# A nanobody against a ubiquitin Mut7-C domain-containing protein, swap by swap

Our target is a ubiquitin Mut7-C domain-containing protein from Desulfovibrionaceae, or possibly one domain of it. The site we are looking at spans a strand, helical segments and the loops around them, with a mix of charged and hydrophobic side chains.

Here is the target: MSSVIHLRAFMDLADTFRKKNWSNPKEVEVQGEITGLELLALLGLPEEMVEVIFVNGKAFTPPLAVLTGGDRVALAPPGVPGPYRVLLGFKKMEG

And here is our starting binder, a nanobody: EVQLVESGGGVVQPGGSLRLSCAASGFTFDDYLMSWVRQAPGKGPEWVSSILRGGAAKLYADSVKGRFTISRDNSKNTLYLQMNSLRPEDTALYYCARDSESGYFGLYDVSSQGTLVTVSS

Co-folded model of the target and the binder:
Amino acid sequence: MSSVIHLRAFMDLADTFRKKNWSNPKEVEVQGEITGLELLALLGLPEEMVEVIFVNGKAFTPPLAVLTGGDRVALAPPGVPGPYRVLLGFKKMEG
Amino acid sequence: EVQLVESGGGVVQPGGSLRLSCAASGFTFDDYLMSWVRQAPGKGPEWVSSILRGGAAKLYADSVKGRFTISRDNSKNTLYLQMNSLRPEDTALYYCARDSESGYFGLYDVSSQGTLVTVSS
């Protein structure tokens, strides 16, 4: 039995889902593990449109994200607020 | 050379079922994300479903979710679409397509000719 990822799109990506007539959240059927890049390929989204993938509340870049059924997954475009950039290692926190 | 040939279309009553097959040749089928697309008379193409190259994930248009199942058998170079609980609005020419990596409609680099599915009483 496969399980599903509950996929949400944020900001401009939410509009992209609406234009594709996709619900938000949208269910993605998954067996085993897939990478964030594989998810983007399945969704038909260029890598440059998605900067961050959140998996169960933790932020990853698409190449580093690993997804399996049951995960709560969210996609965010470029322009993610600064705290997320620090968490992802895009930007060091300055003291 | 590179070919996609589909079969399984026909006329069915509302609530009926059909299974479409798409036989691939001339390329390494296992390496490609594959999709089903349909086009109703007088309308533009509508994406129906996609499946990852390893079969690990599937995506459906909301209008067919729960009724259609995409699958692939890489040992037979064949893509399938099981269509259950068919409705008149599912009437369309159905074709399979090989994805050019992006998954955008219209960016498929190879598609089949199509098989007609007609759902009417």
């Amino acid at each position: 039995m496969s399980s599903v990822i509950h996929l949400r799109a944020f900001m401009d990506l939410a509009d992209t889902f609406r234009k594709k007539n996709w619900s938000n959240p949208k269910e993605v059927e998954v067996q085993g593990e897939i990478t964030g890049l594989e998810l983007l390929a399945l969704l038909g989204l260029p890598e440059e449109m998605v900067e961050v993938i959140f998996v169960n509340g933790k932020a990853f870049t698409p190449p580093l994200a690993v997804l399996t059924g049951g995960d709560r997954v969210a996609l965010a475009p470029p322009g993610v607020p600064g705290p997320y950039r620090v968490l992802l290692g895009f930007k060091k926190m300055e003291g | 050379e590179v070919q996609l040939v589909e079969s399984g279309g026909g006329v069915v009553q509302p609530g009926g079922s059909l299974r479409l097959s798409c036989a691939a040749s001339g390329f390494t089928f296992d390496d490609y994300l594959m999709s089903w697309v349909r086009q109703a008379p007088g309308k533009g193409p509508e994406w129906v479903s996609s499946i990852l190259r390893g079969g690990a994930a599937k995506l459906y248009a909301d209008s067919v979710k729960g009724r259609f199942t995409i699958s692939r058998d890489n040992s037979k170079n064949t893509l399938y679409l099981q269509m259950n609980s068919l409705r008149p609005e599912d009437t369309a020419l159905y074709y399979c397509a090989r994805d050019s990596e992006s998954g955008y409609f219209g960016l498929y680099d190879v598609s089949s000719q199509g098989t007609l599915v007609t759902v009417s009483s």

Residues are numbered sequentially along each chain, with no antibody numbering scheme. Every structure here is a computed model, and every effect on binding is predicted from those models rather than measured. Each step edits the current lead, the best design so far, and is compared with it.

## L59Q and G103T

We begin with L59Q and G103T, and predicted affinity falls sharply. In the starting binder, Leu59 rests against the target's Trp22, Lys26, Val28, Leu42 and Leu43, while binder Gly103 only grazes target Gly44. The variant cannot be placed reliably. A polar glutamine probably suits that largely hydrophobic patch poorly, though the threonine may contribute. We keep the starting design.

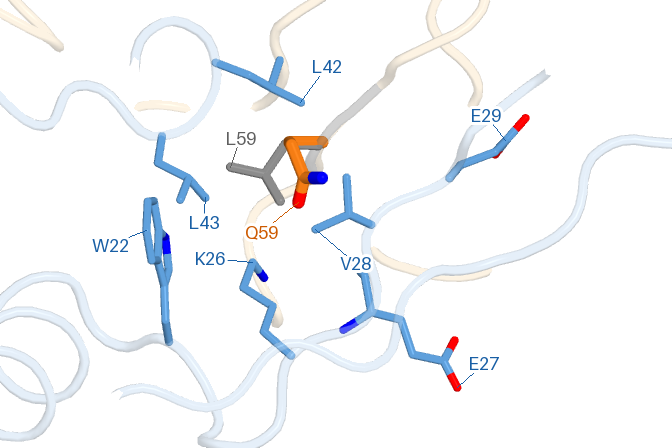
L59Q is overlaid on the earlier pose, with the old side chain gray, the new one orange, and target residues including Trp22, Val28, Leu42 and Leu43 blue. Here and below, any dashes link polar atoms that lie close in one sampled model; some don't hold up in repeat predictions, and the text doesn't count them.

## R53Y and K58M

Together, R53Y and K58M are predicted to weaken binding. Beforehand, the binder's Arg53 hardly reaches target Glu38, while its Lys58 lies against target Glu29 and shares a backbone hydrogen bond with it. The new pose is uncertain. Both swaps remove a positive charge near a glutamate, which may explain the cost, and neither is kept.

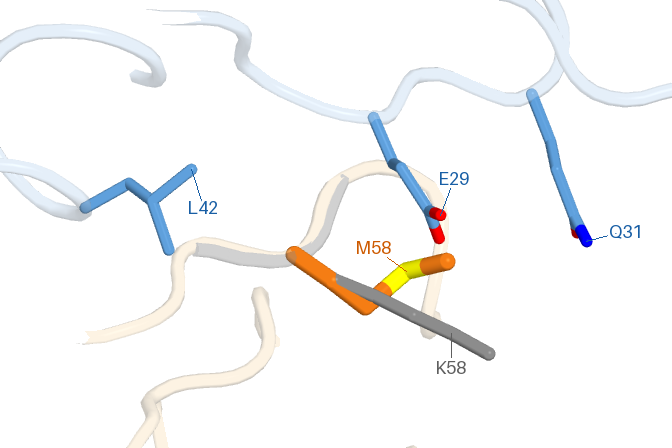
K58M is shown with target Glu29, Gln31 and Leu42.

## R53E and A56V

With R53E and A56V, the design comes out far behind in the prediction. In the current lead, Ala56 hydrogen bonds to target Gln31, backbone to backbone. Without a dependable pose, we cannot say whether valine preserves that bond. Glutamate at binder position 53 might repel target Glu38, but this step cannot separate the swaps. We drop both.

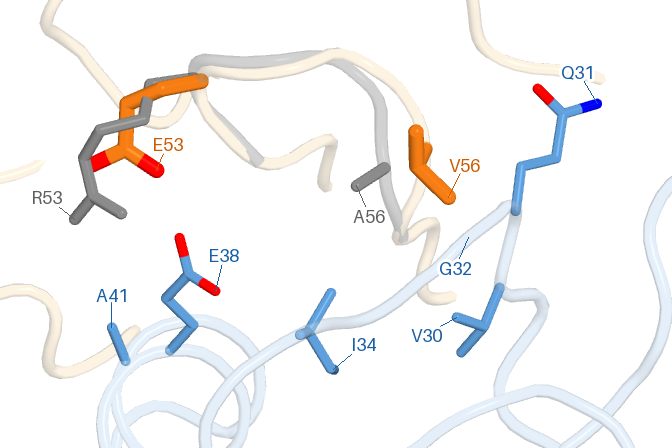
R53E and A56V are laid onto the earlier pose near target Gln31, Ile34 and Glu38.

## L33Q

Now take L33Q alone: predicted affinity rises. The binder's Leu33 sits against target Ala41 and Leu42. Glutamine keeps the Leu42 contact and hydrogen bonds to the backbone of Ala41. Elsewhere, binder Phe105 gains contact with target Lys20 and a backbone hydrogen bond with target Gly44.

Backbone carbonyls near the end of a helix often have room for a hydrogen bond donor, which may be why an amide suits this spot. This variant becomes the current lead.

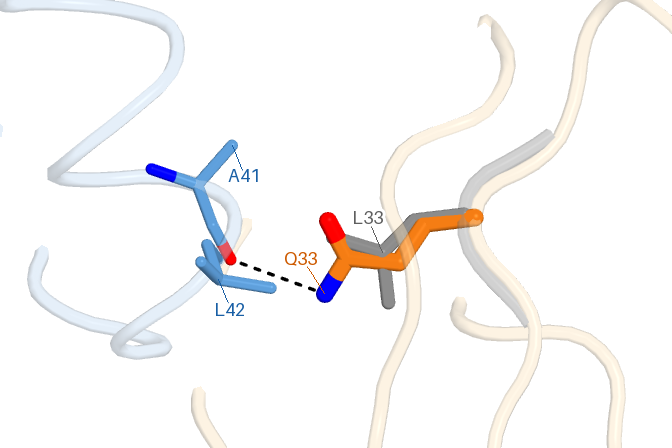
L33Q is shown beside target Ala41 and Leu42.

## K58T

The predicted effect of K58T is negative. Threonine retains the binder's backbone hydrogen bond to target Glu29 but loses lysine's packing against that residue. The side chain therefore seems to matter too, perhaps through its reach and positive charge. Lysine stays.

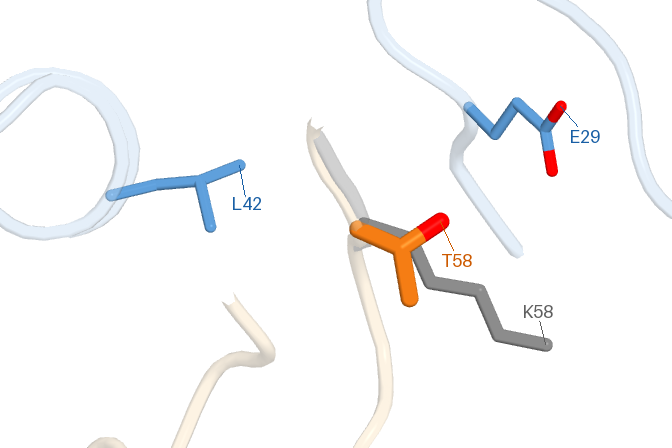
K58T appears with target Glu29 and Leu42.

## L59Y and G103T

Pairing L59Y with G103T is predicted to diminish binding greatly. In the current lead, Leu59 occupies the patch around target Trp22 and Leu42, and binder Gly103 skims target Gly44, Leu45 and Pro46. No convincing pose emerges for the variant. Tyrosine may be too bulky, but G103T also accompanies L59Q, so it could account for both losses. Neither swap goes forward.

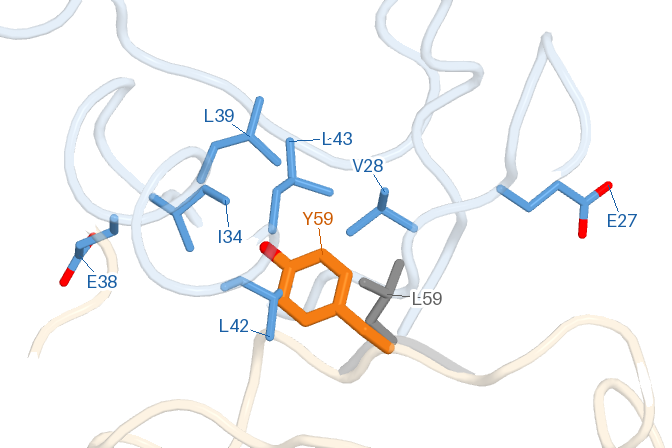
L59Y is superimposed on the earlier pose among target Val28, Ile34, Leu39, Leu42 and Leu43.

## A56I and S102G

Next come A56I and S102G, and predicted affinity falls steeply. Binder Ile56 keeps the backbone bond to target Gln31 and adds packing against target Ile34. Binder position 102 has no lasting target contact as either serine or glycine. These contacts do not explain the loss, and the current lead stands.

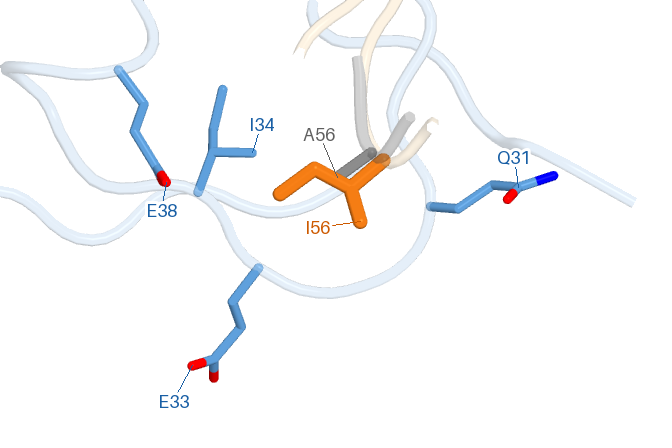
A56I is shown with target Gln31, Glu33, Ile34 and Glu38.

## A56I and K58R

Combine A56I with K58R, and predicted affinity is essentially unchanged. Isoleucine again holds the bond to target Gln31 and reaches target Ile34. Arginine preserves the backbone bond to target Glu29 but gives up the packing there.

So isoleucine can be tolerated, which casts suspicion on S102G in the previous step, perhaps through added loop flexibility. Still, the present swaps could be offsetting each other. We keep the current lead.

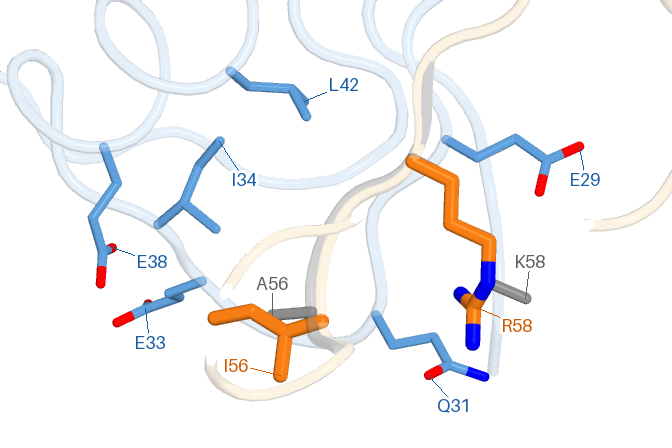
A56I and K58R appear alongside target Glu29, Gln31 and Ile34.

## L52Q and Y104F

For L52Q with Y104F, the predicted effect is strongly negative. The binder's Leu52 nestles against target Ile34, Glu38 and Leu42, and its Tyr104 lies on target Pro46. The variant's placement is unresolved. Making a packed leucine polar is a plausible cause, though losing the tyrosine hydroxyl could matter as well. Both swaps are set aside.

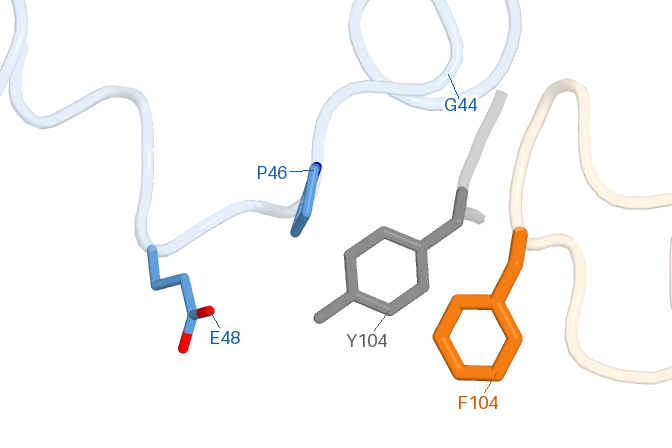
Y104F is overlaid on the earlier pose beside target Gly44, Pro46 and Glu48.

## G54N and A56L

The combination of G54N and A56L is predicted to strengthen binding. Binder Gly54 has no persistent partner, whereas asparagine hydrogen bonds to target Glu38. Binder Leu56 keeps alanine's backbone bond to target Gln31 and also packs against that residue.

An amide is a natural donor for a carboxylate, and leucine covers more surface than alanine, so either swap could help. Both join Gln33 in the current lead.

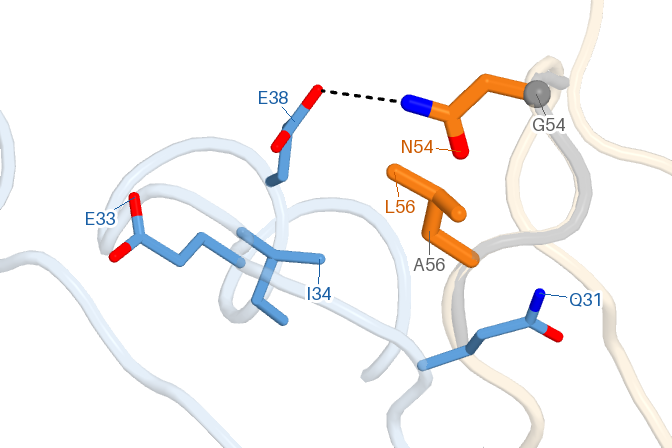
G54N and A56L are shown with target Gln31, Glu33, Ile34 and Glu38.

## L52I

On its own, L52I comes out behind in the prediction. Isoleucine touches target Glu38 and Leu42, as leucine does, but the hydrogen bond from binder Asn54 to Glu38 disappears. Moving the side chain's branch closer to the backbone may disturb the neighboring loop. We stay with leucine.

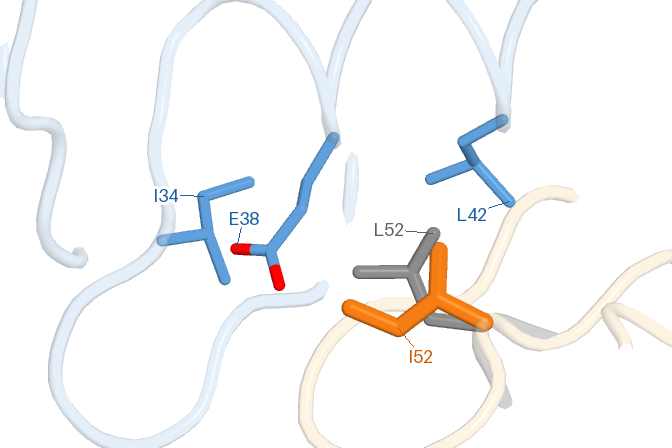
L52I is shown among target Ile34, Glu38 and Leu42.

## S50Y and L56T

When we introduce S50Y and L56T, predicted affinity falls a long way. The binder's Ser50 just brushes target Leu42, while its Leu56 both packs and hydrogen bonds with target Gln31. The variant has no trustworthy pose. Tyrosine may crowd the interface, and threonine may surrender leucine's packing. The current lead is unchanged.

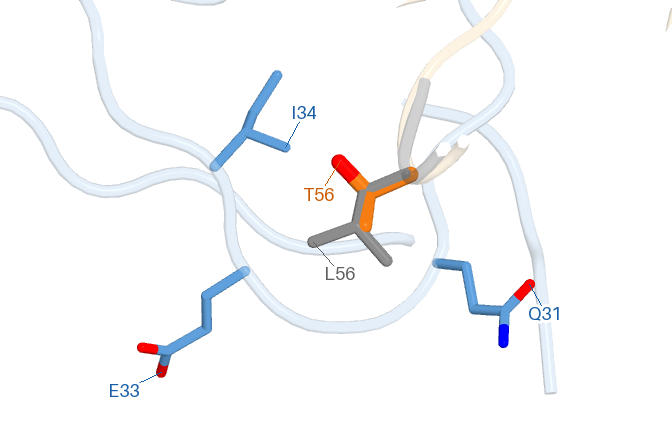
L56T is laid onto the earlier pose near target Gln31, Glu33 and Ile34.

## A57M

The single swap A57M is predicted to weaken binding severely. Binder Ala57 sets its methyl group against target Ile34, and with methionine the complex cannot be modelled with confidence. The likely reading is that this space fits only a small side chain. Alanine stays.

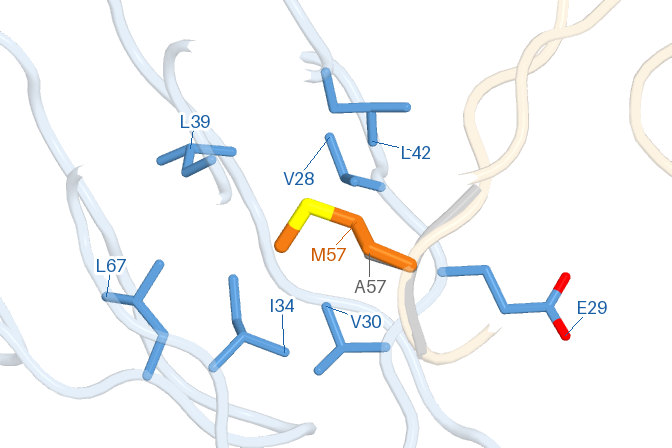
A57M appears among target Val28, Val30, Ile34, Leu39 and Leu42.

## L59D and F105W

L59D and F105W together have a large negative predicted effect. In the current lead, Leu59 contacts target Trp22, Lys26, Leu42 and Leu43, and binder Phe105 lightly touches target Gly44. The new contacts are uncertain. Burying a charged aspartate in that patch should be costly, although the larger tryptophan may share responsibility. We keep neither.

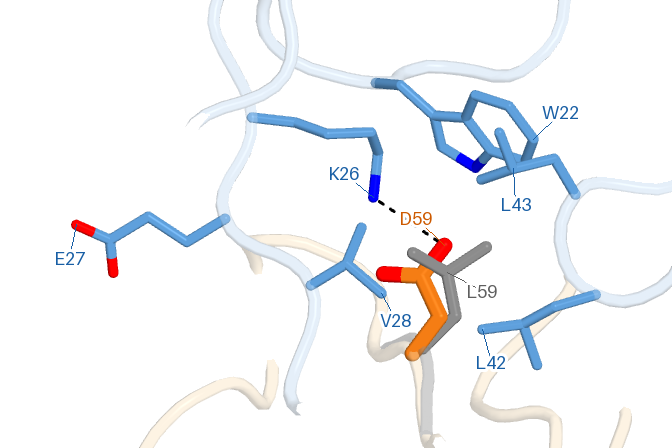
L59D is shown with target Trp22, Lys26, Val28, Leu42 and Leu43.

## Q33L

Q33L restores the starting residue and is predicted to diminish binding. In the current lead, Gln33 hydrogen bonds to the backbones of target Ala41 and Leu42 and rests against the latter. Leucine packs on both, but its side chain cannot hydrogen bond. This agrees with the L33Q step, and we retain glutamine.

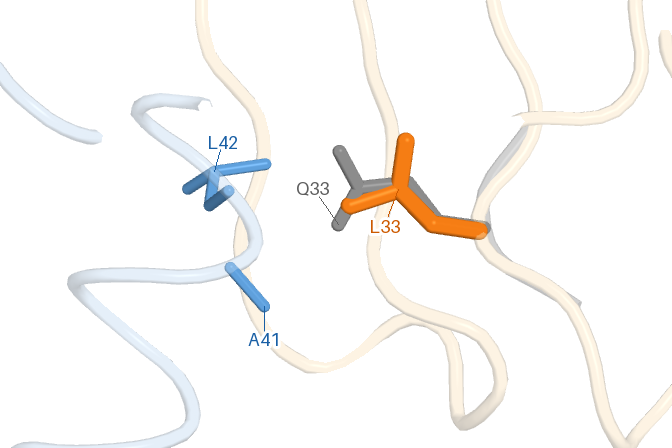
Q33L is shown beside target Ala41 and Leu42.

## L52R

With L52R, the binder comes out far behind in the prediction. Its Leu52 lies against target Glu38 and Leu42, and the arginine variant finds no reliable pose. You might expect arginine to pair with that glutamate, but a long, charged side chain probably fits poorly where leucine packs. Leucine remains.

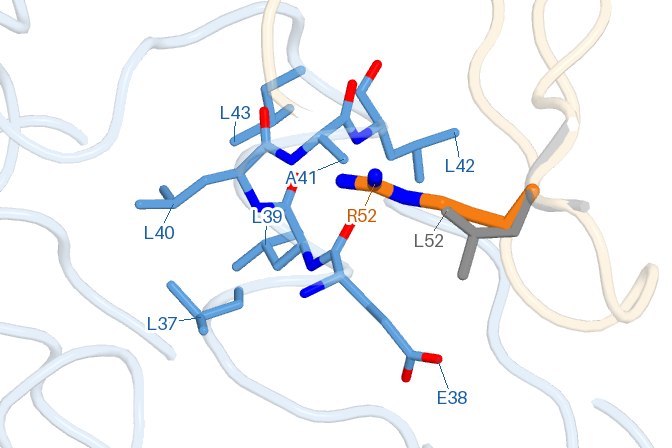
L52R is superimposed on the earlier pose near target Glu38, Ala41 and Leu42.

## D30S and L107A

Applied together, D30S and L107A are predicted to boost binding. Neither binder position holds a steady target contact before or after, and binder Gln33 actually loses its packing against target Leu42. The contacts leave this gain unexplained. An indirect effect on charge or loop shape is possible, but we cannot credit either swap alone. Both are carried forward.

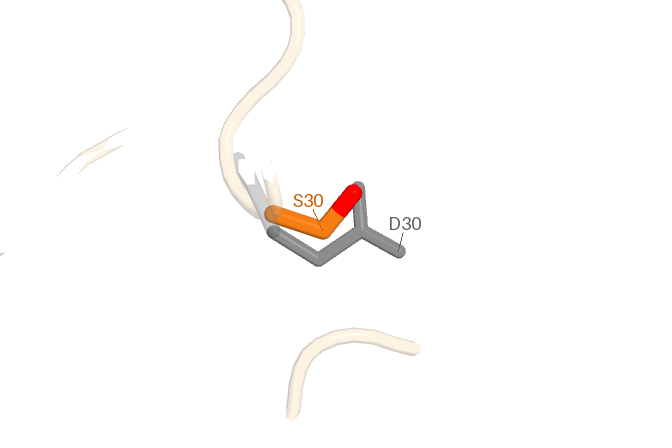
D30S is shown with no target residue close enough to draw.

## D30S, L33Q, G54N, A56L and L107A together

These swaps give us the best design overall, which comes out far ahead of the start in the prediction and has a confidently modelled interface.

Here is its sequence: EVQLVESGGGVVQPGGSLRLSCAASGFTFSDYQMSWVRQAPGKGPEWVSSILRNGLAKLYADSVKGRFTISRDNSKNTLYLQMNSLRPEDTALYYCARDSESGYFGAYDVSSQGTLVTVSS

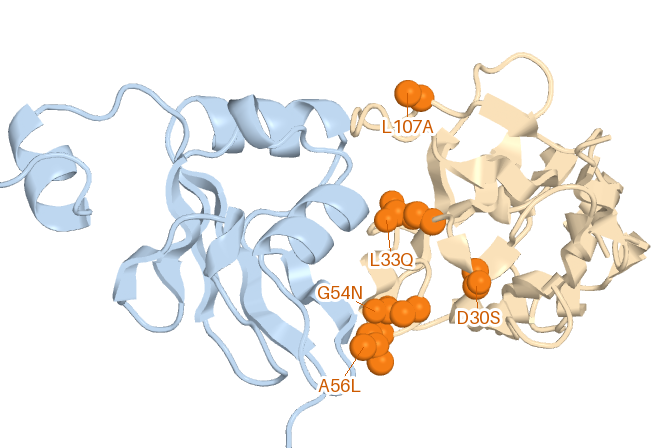
The whole complex is shown with the target pale blue, the binder pale orange, and side chains that differ from the start as orange spheres.

So what does this target want from a binder? The predictions favor a closely fitted hydrophobic center: leucine at binder position 52 against target Glu38 and Leu42, a small alanine at 57 against target Ile34, and leucine at 59 among target Trp22, Val28, Leu42 and Leu43. Single swaps support the first two choices, while position 59 only ever changes with a partner.

Around that center, they favor well-placed polar groups: binder Gln33 for the backbone of target Ala41 and Leu42, and binder Lys58 for target Glu29, where the final model shows a salt bridge. The binder's Asn54 and Leu56 are favored as a pair, offering an amide to target Glu38 and packing to target Gln31.

Other modelled contacts complete the interface, though none is tested alone. Binder Trp47 meets target Trp22, while binder Tyr60, Asp62 and Lys65 make polar contacts across target Ser23, Lys26 and Glu27. The binder's Gly103 and Phe105 bond to the backbone of target Leu45 and Gly44, respectively, and its Tyr104 rests on target Pro46 and hydrogen bonds to target Glu48.

On the binder, the predictions argue against isoleucine or arginine at 52, methionine's bulk at 57, threonine at 58 and leucine at 33. Less directly, paired swaps warn against polar, charged or aromatic replacements at 59, a large ring at 50, glycine at 102, threonine at 103 and giving up Arg53. Overall, they favor preserving the snug center and adding hydrogen bonds around its rim.